# A nanobody against a bacterial PilZ domain-containing protein

The starting design is a nanobody that lies along a helix of its target, a bacterial PilZ domain-containing protein, and reaches the neighbouring loops with CDR3. All structures and binding outcomes described here are computed predictions, not laboratory measurements.

Target sequence: MKKEKNSERRKAPRVLVKVNVQLWEDYKLEKKAKGYIKDICLEGMCVVTNIRFSLGTDLIFCLNLPEDLKINIYGKIIWEREDEEVFLYGVNFTELDFREKPKLYRFILVTILMNEKK

Starting binder: EVQLVESGGGQVETGGSLRLSCQASGSTSRISVMAWFRQRPGKEREFVATIIWESGAATYGSSVKGRFTISRDNAKSTVYLQMNSLKPEDTAVYYCYALSSRFQSWGQGTQVTVSS

Computed backbone of the complex, before any changes:
């Protein structure tokens, strides 16, 4: 009996996370905001913060990943939602340094694994 | 969208080597990253190694770094895991994994057994 319904097709995951992030307009200048990442995937993330930014704003996102791993990602705000006293921003990654991408992707892979164990 | 088939598992003595293969088929041009995970007896599945499809950049779990090497052959849509200096604690089912912005896929696993 053949199990043709056991398709390998799955939607790409946006993984739920709680990763602290700092938002900078100019990397060597004063920090613009603090927040956390609500979910993340290979192409983008959802950031929660109490500071207003306009759609289309380009920012540097400094992620504090587990094991003291810090990465910087350039991203653009592509959607926004206000939820009581905080803002949720959809961010597309616009630039991810070749040294940072493997670190980010490993984090996403490990997080997917942890979620699927449950 | 992508199917993964592992091969190359088997039995080997401590200190020995094995090479695992994972052939991808289907929409392989959309794969962003390939990885190996393993599940040791009585343990949770854990990260082993990953490779960025386009660049070949790789990272490794701390317990295998320096002993295992992940590589890829784009023409064959295949990733490899060269496992050297094998230890009994490397005994596990090894799983191939593929991820893109649109899908993810797991292989069915291949058993590696390292005897004393």
């Amino acid at each position: 009996m053949k199990k043709e319904k056991n398709s390998e097709r799955r939607k790409a995951p946006r993984v739920l996370v709680k990763v602290n992030v700092q938002l900078w307009e100019d990397y060597k200048l004063e920090k613009k905001a603090k927040g956390y990442i609500k979910d993340i995937c290979l192409e983008g993330m959802c950031v929660v913060t109490n500071i207003r930014f306009s759609l289309g704003t380009d920012l540097i996102f400094c992620l504090n990943l587990p094991e003291d791993l810090k990465i910087n990602i350039y991203g653009k705000i592509i959607w926004e939602r206000e939820d009581e006293e905080v803002f949720l921003y959809g961010v597309n990654f616009t630039e991810l340094d070749f040294r940072e991408k493997p670190k980010l992707y490993r984090f996403i892979l490990v997080t997917i694994l942890m979620n699927e164990k449950k | 969208e992508v199917q993964l088939v592992e091969s190359g598992g088997g039995q080997v003595e401590t200190g020995g080597s094995l090479r695992l293969s994972c052939q991808a088929s289907g929409s392989t041009s959309r794969i962003s990253v390939m990885a190996w995970f393993r599940q040791r007896p009585g343990k949770e599945r854990e990260f082993v190694a990953t490779i960025i499809w386009e660049s070949g950049a790789a990272t490794y779990g701390s317990s295998v770094k320096g002993r295992f090497t992940i590589s890829r052959d784009n023409a064959k849509s295949t990733v490899y895991l060269q496992m050297n200096s094998l230890k009994p604690e490397d005994t596990a089912v090894y799983y191939c994994y593929a991820l893109s912005s649109r899908f993810q896929s797991w292989g069915q696993g291949t058993q590696v057994t390292v005897s004393s």

Numbering is sequential along each chain and follows no antibody scheme. The binder's Phe37, Phe47, Tyr97, Leu99 and Trp106 cover a hydrophobic stripe formed by target Leu109, Val110, Ile112 and Leu113. Nearer the start of that helix, binder Val33 and Ile52 meet target Tyr105, and binder Glu54 pairs with target Lys101. Each trial mutates the baseline, the best binder so far.

## Trial 1: I52V and Q104R

Together, I52V and Q104R are predicted to be helpful. The smaller Val52 keeps isoleucine's contacts with target Lys101, Pro102 and Tyr105. Where Gln104 rests on target Pro13, Arg104 lies against target Ile112 and forms a salt bridge with Glu116. Binder Ser55 and Ala57 also settle onto target Phe98, while a few contacts elsewhere lapse. The charge pair is a plausible source of the gain, but neither mutation is tested alone. Both enter the baseline.

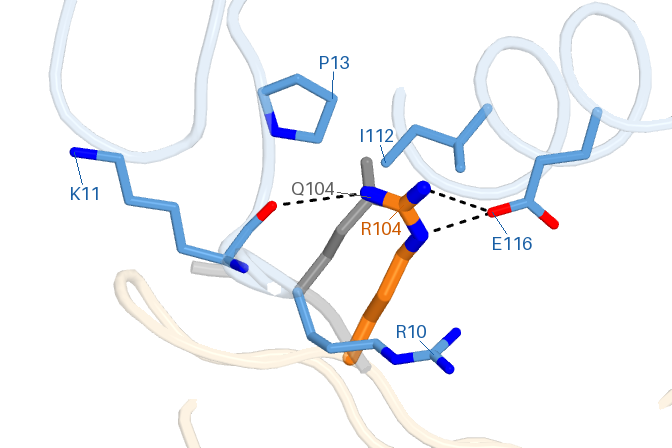
Q104R near target Pro13, Ile112 and Glu116, with the old side chain gray, the new one orange and target residues blue. Each close-up shows one of several predicted models, with close polar atoms joined by dashes; the text follows the consensus of the predictions, so the two can differ.

## Trial 2: T50W and F103E

With T50W and F103E, predicted affinity is far lower, and neither is kept. In the baseline, Thr50 grazes target Pro102, Arg106 and Leu109, and Phe103 skirts the target's Arg10 to Ala12 loop. The variant cannot be placed reliably, so its contacts are unknown. Tryptophan may be too bulky for the space beside the helix.

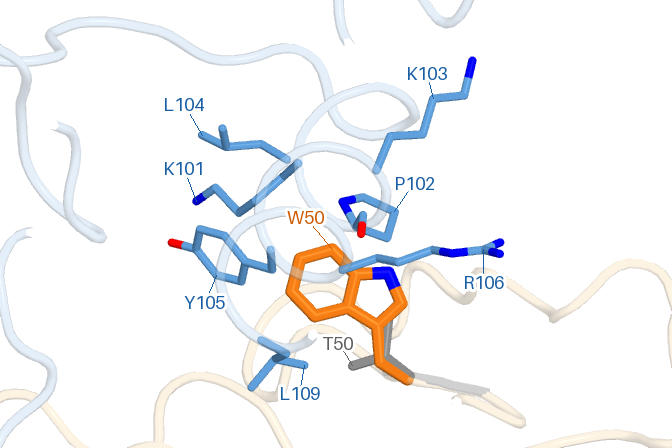
T50W, overlaid on the baseline pose, near target Pro102, Tyr105, Arg106 and Leu109.

## Trial 3: V33P

V33P scores above the baseline and is carried forward. Proline retains valine's contacts with target Tyr105 and Leu109 and adds Leu42. Binder Thr50 now presses against target Arg106 and Leu109, and binder Arg104 reaches target Pro13. The compact ring appears to suit this hydrophobic spot, and its restricted backbone may also steady CDR1.

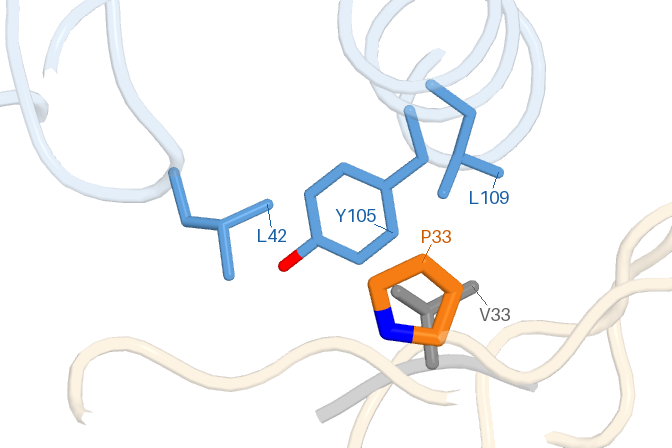
V33P among target Leu42, Tyr105 and Leu109.

## Trial 4: Y97H and R102P

Y97H with R102P is predicted to be very harmful, so the baseline stands. Tyr97 sits against target Leu109, which the smaller, more polar histidine hardly reaches. Position 102 is marginal to the interface with either residue, although proline could reshape CDR3. Binder Thr50, Ser55 and Leu99 also lose contacts, suggesting a general loosening.

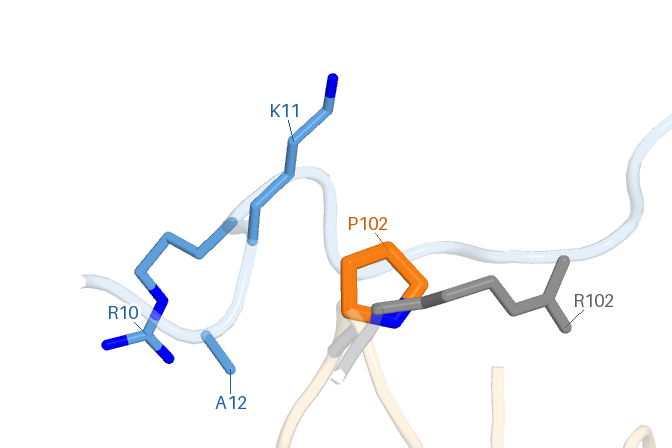
R102P beside target Arg10, Lys11 and Ala12.

## Trial 5: T50Q and R102Q

The variant with T50Q and R102Q is inferior by the score and is set aside. Gln50 keeps threonine's contact with target Leu109 but trades packing against Arg106 for a hydrogen bond to the backbone of Pro102. Binder residue 102 stays peripheral, while binder Ala57, Thr59 and Arg104 lose packing. The new bond may not repay the cost of accommodating a longer polar side chain.

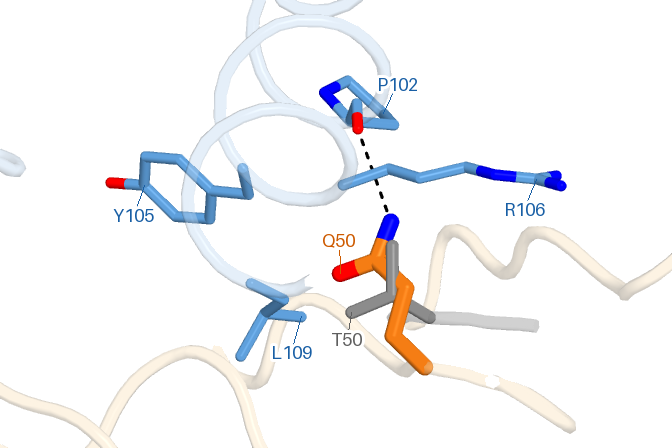
T50Q with target Pro102, Tyr105, Arg106 and Leu109.

## Trial 6: T50D and A58E

T50D plus A58E scores far below the baseline and is dropped. Thr50 ordinarily touches target Arg106 and Leu109, whereas Ala58 only brushes target Pro102. No dependable pose emerges for the variant. One possible cost is stripping water from a carboxylate beside the leucine, even with an arginine nearby.

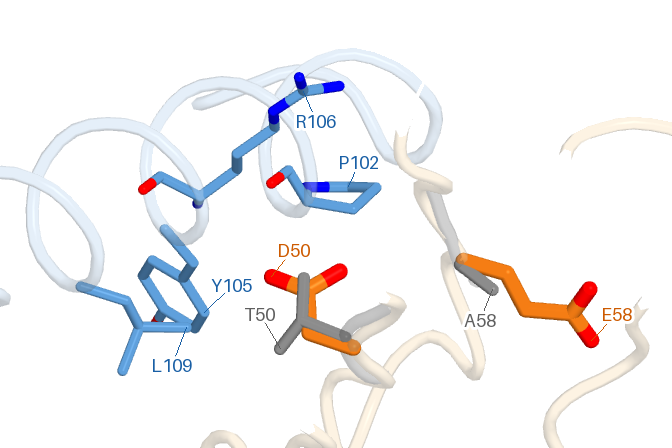
T50D and A58E, overlaid on the baseline pose, near target Pro102, Tyr105, Arg106 and Leu109.

## Trial 7: T28V, P33A, S55D and R104Q

Combining T28V, P33A, S55D and R104Q lowers predicted affinity, and the baseline is unchanged. Ala33 holds target Tyr105 but gives up Leu42 and Leu109. Gln104 exchanges the salt bridge to target Glu116 for a hydrogen bond and loses arginine's packing. Binder residue 28 still has no stable contact, and Asp55 meets target Phe98 as serine does, so positions 33 and 104 are the likelier causes.

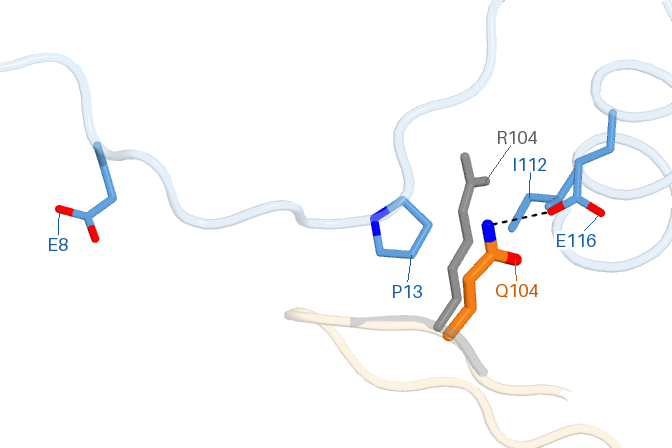
R104Q with target Glu8, Pro13, Ile112 and Glu116.

## Trial 8: P33V, A57S, A58T and R104Q

The set P33V, A57S, A58T and R104Q is far inferior by the score and is discarded. Val33 loses target Leu42, and Gln104 keeps target Pro13 but neither Ile112 nor the Glu116 salt bridge. Binder Thr50 loses its packing on the helix. Ser57 gains a hydrogen bond to the backbone of target Phe98, evidently too little to compensate, while binder residue 58 remains marginal.

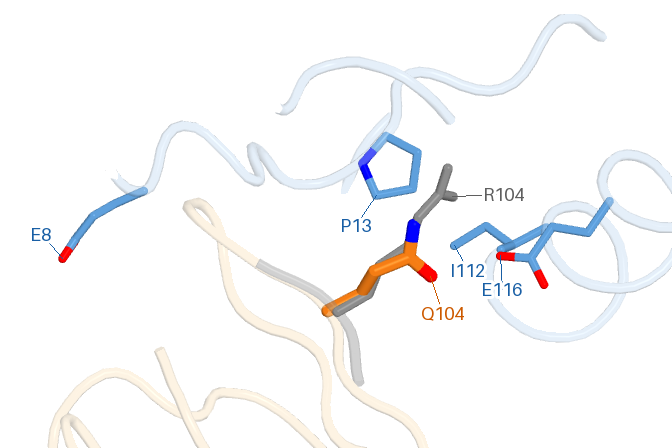
R104Q near target Glu8, Pro13, Ile112 and Glu116.

## Trial 9: S32A

S32A is predicted to be harmless, with no gain to carry forward. Serine only skims target Leu42 and Tyr105, whereas alanine rests against the tyrosine. A methyl group suits an aromatic neighbour, but this contact seems too small to matter alone.

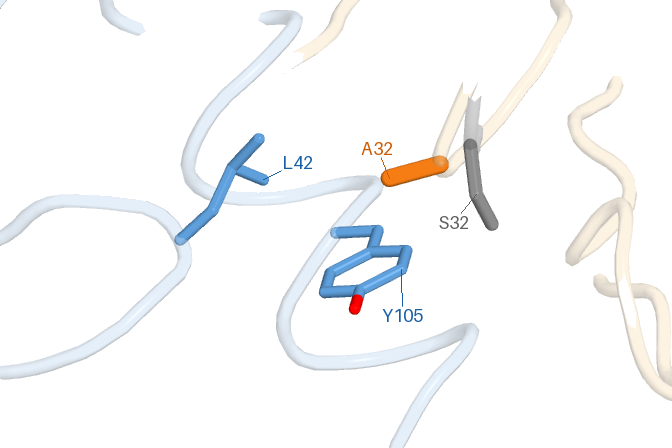
S32A beside target Leu42 and Tyr105.

## Trial 10: P33V, V52I, A57S and R104Q

Predicted affinity is much lower with P33V, V52I, A57S and R104Q, and none is adopted. This is the starting sequence with serine at 57. Val33 retains only target Tyr105, Gln104 retains only target Pro13, and Ser57 loses alanine's packing on target Phe98 and Pro102. Ile52 has the same partners as valine. Undoing the earlier gains probably explains much of the drop.

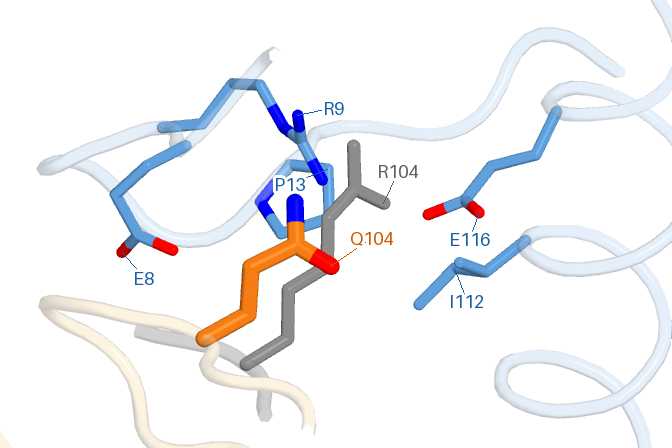
R104Q among target Glu8, Arg9, Pro13, Ile112 and Glu116.

## Trial 11: A58T, S100G, R102S and R104Q

As a group, A58T, S100G, R102S and R104Q are predicted to be harmful, leaving the baseline in place. Binder positions 58 and 100 stay at the fringe, and Ser102 gains a main-chain hydrogen bond with target Lys11. Gln104, however, scarcely reaches target Ile112 and Glu116. Losing arginine's packing and charge pair may outweigh the added bond.

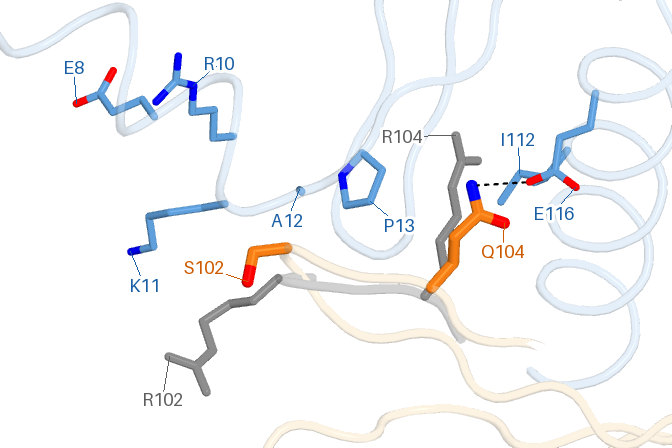
R104Q and R102S near target Arg10 to Pro13, Ile112 and Glu116.

## Trial 12: A57G

A57G scores about level with the baseline, which is retained. Without alanine's methyl group, packing against target Phe98 and Pro102 fades to a light touch. These contacts apparently contribute little, or glycine's backbone freedom offsets their loss.

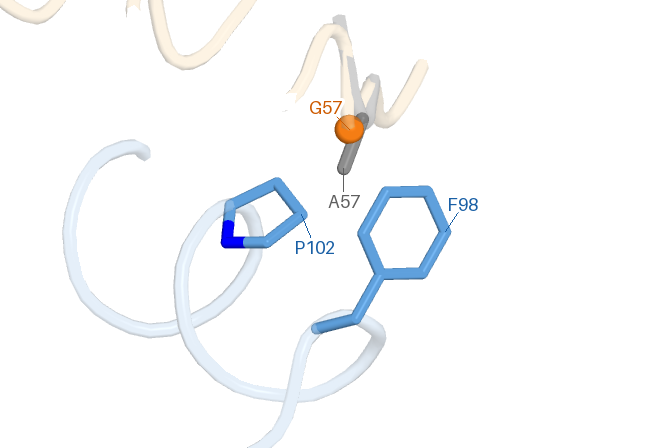
A57G beside target Phe98 and Pro102.

## Trial 13: S32D, S55F, S100V and F103Y

The variant carrying S32D, S55F, S100V and F103Y scores far below the baseline and is abandoned. Of the original residues, only Ser55 makes firm contact, with target Phe98. Every replacement is larger, and Asp32 would bring charge near target Leu42 and Tyr105. Crowding or charge burial is possible, but there is no trustworthy pose to show either.

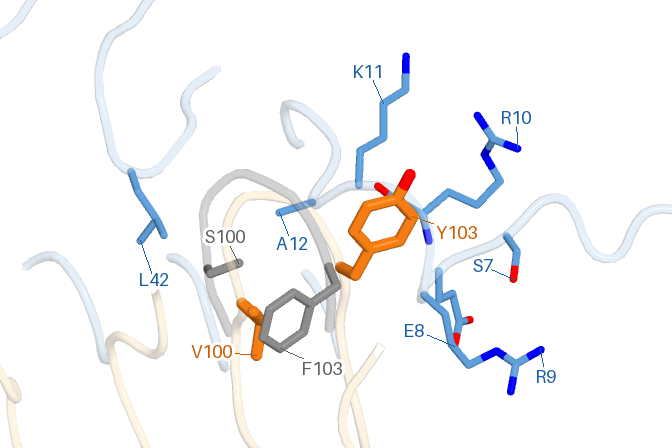
F103Y and S100V, overlaid on the baseline pose, near target Ser7 to Ala12 and Leu42.

## Trial 14: S100G

S100G leaves predicted affinity essentially unchanged and is not taken up. Serine lightly touches target Ala12 and Leu42, and glycine is just as loosely associated with target Pro13 and Leu42. The serine side chain appears dispensable.

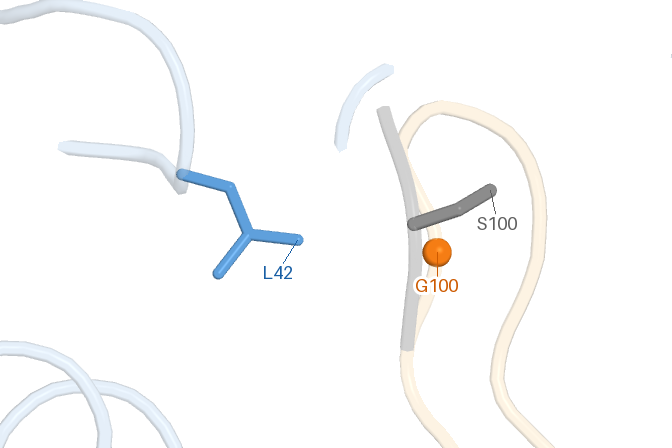
S100G beside target Leu42.

## Trial 15: S32A, S55D, A57G and R102S

The combination of S32A, S55D, A57G and R102S is superior by the score and becomes the baseline. Ala32 gains packing on target Tyr105, Asp55 keeps target Phe98, and Gly57 eases off target Phe98 and Pro102. Ser102 only grazes target Lys11.

These contacts do not clearly explain the gain, and S32A and A57G are each neutral alone. Adding an acid near target Lys101 and removing an arginine near target Arg10 and Lys11 may improve charge complementarity, but neither change is isolated.

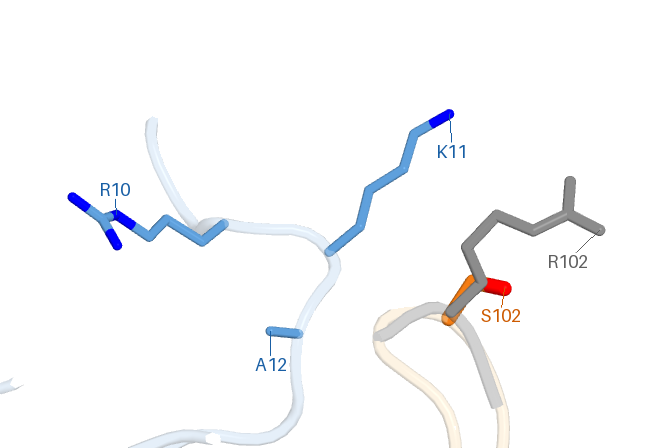
R102S beside target Arg10, Lys11 and Ala12.

## Trial 16: P33L

P33L is predicted to be harmful, so proline stays. In this baseline Pro33 touches target Tyr105 and Leu109, but leucine, despite its size, keeps only the tyrosine. Binder Arg45, Phe47 and Thr50 also lose target Leu113, Val110 and Leu109, respectively. The longer side chain may prop the binder away from the helix, suggesting that shape matters more here than hydrophobicity.

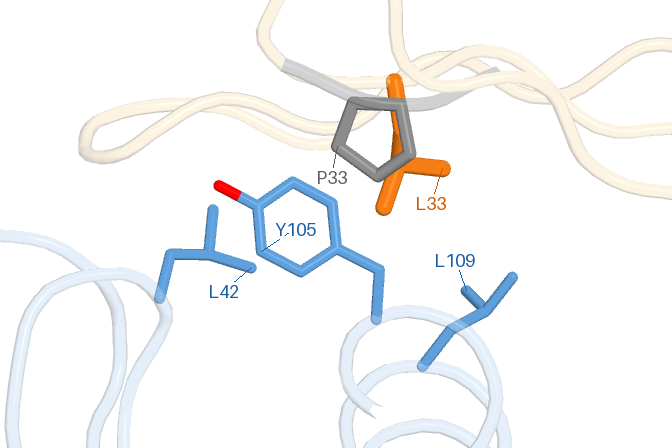
P33L among target Leu42, Tyr105 and Leu109.

## Trial 17: S100G and R104V

S100G with R104V scores about the same as the baseline and does not replace it. Binder position 100 remains peripheral. Val104 loses the salt bridge to target Glu116, but keeps Ile112 and engages target Arg10 through packing and a main-chain hydrogen bond. Among other shifts, binder Asp55 pairs with target Lys101. The Arg104 salt bridge thus seems replaceable when other contacts compensate.

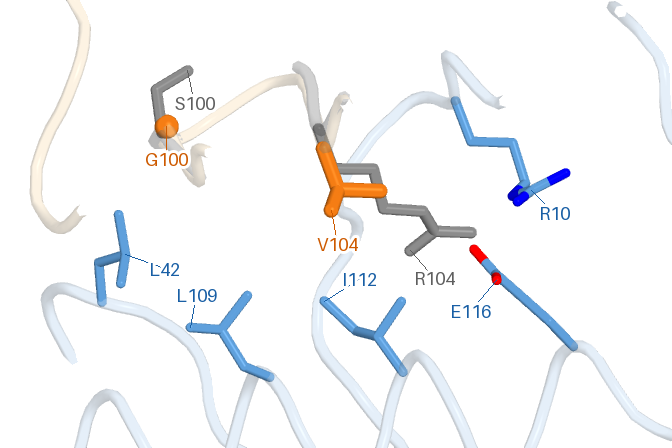
R104V and S100G, with the baseline binder overlaid on the new pose, near target Arg10, Leu42, Leu109, Ile112 and Glu116.

## Trial 18: S101A

S101A is predicted to be harmless but offers no advantage, so serine remains. Both residues form a main-chain hydrogen bond with target Ala12, and alanine adds packing against it. That bond needs no hydroxyl group, which probably explains the tolerance.

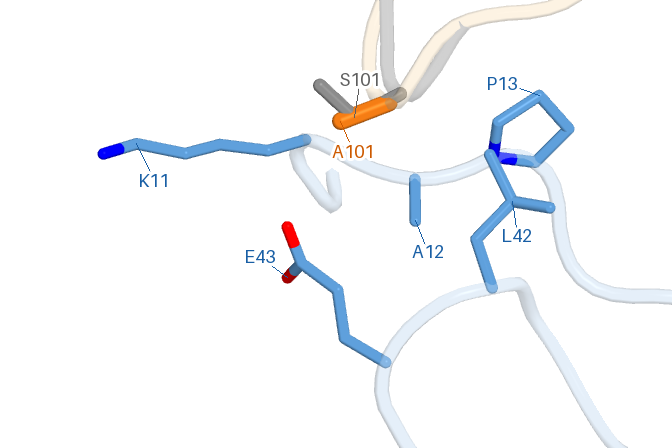
S101A with target Lys11, Ala12, Pro13, Leu42 and Glu43.

## The resulting design

The best design is that of trial 15, carrying S32A, V33P, I52V, S55D, A57G, R102S and Q104R. Its predicted affinity is far higher than that of the starting binder, and its interface is modelled with confidence.

Final binder: EVQLVESGGGQVETGGSLRLSCQASGSTSRIAPMAWFRQRPGKEREFVATIVWEDGGATYGSSVKGRFTISRDNAKSTVYLQMNSLKPEDTAVYYCYALSSSFRSWGQGTQVTVSS

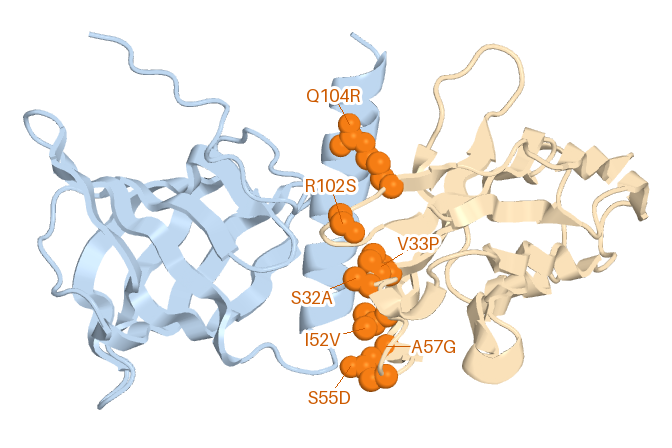
The final complex, with the target pale blue, the binder pale orange and side chains that differ from the start as orange spheres.

## What this target wants from a binder

The predictions favor hydrophobic and aromatic cover for the target helix from Leu109 to Leu113, supplied by binder Phe37, Phe47, Tyr97, Leu99 and Trp106. Around target Pro102, Tyr105 and Arg106, they favor compact binder residues: Pro33, Thr50 and Val52. The clearest evidence is at position 33, where proline outscores both valine and leucine in single mutations.

Complementary charges flank this core, with binder Glu54, Glu44 and Arg104 facing target Lys101, Lys117 and Glu116, respectively. Binder position 104 appears to want a side chain that packs against target Ile112, as arginine and valine both do. Small residues suffice at binder positions 32, 57 and 100 to 102.

The predictions argue against bulky, longer polar or acidic replacements for binder Thr50, against histidine at 97 and against glutamine at 104, although each is seen only alongside other mutations. Above all, they favor preserving the close fit along the helix, since an added hydrogen bond repeatedly fails to rescue variants that lose packing there.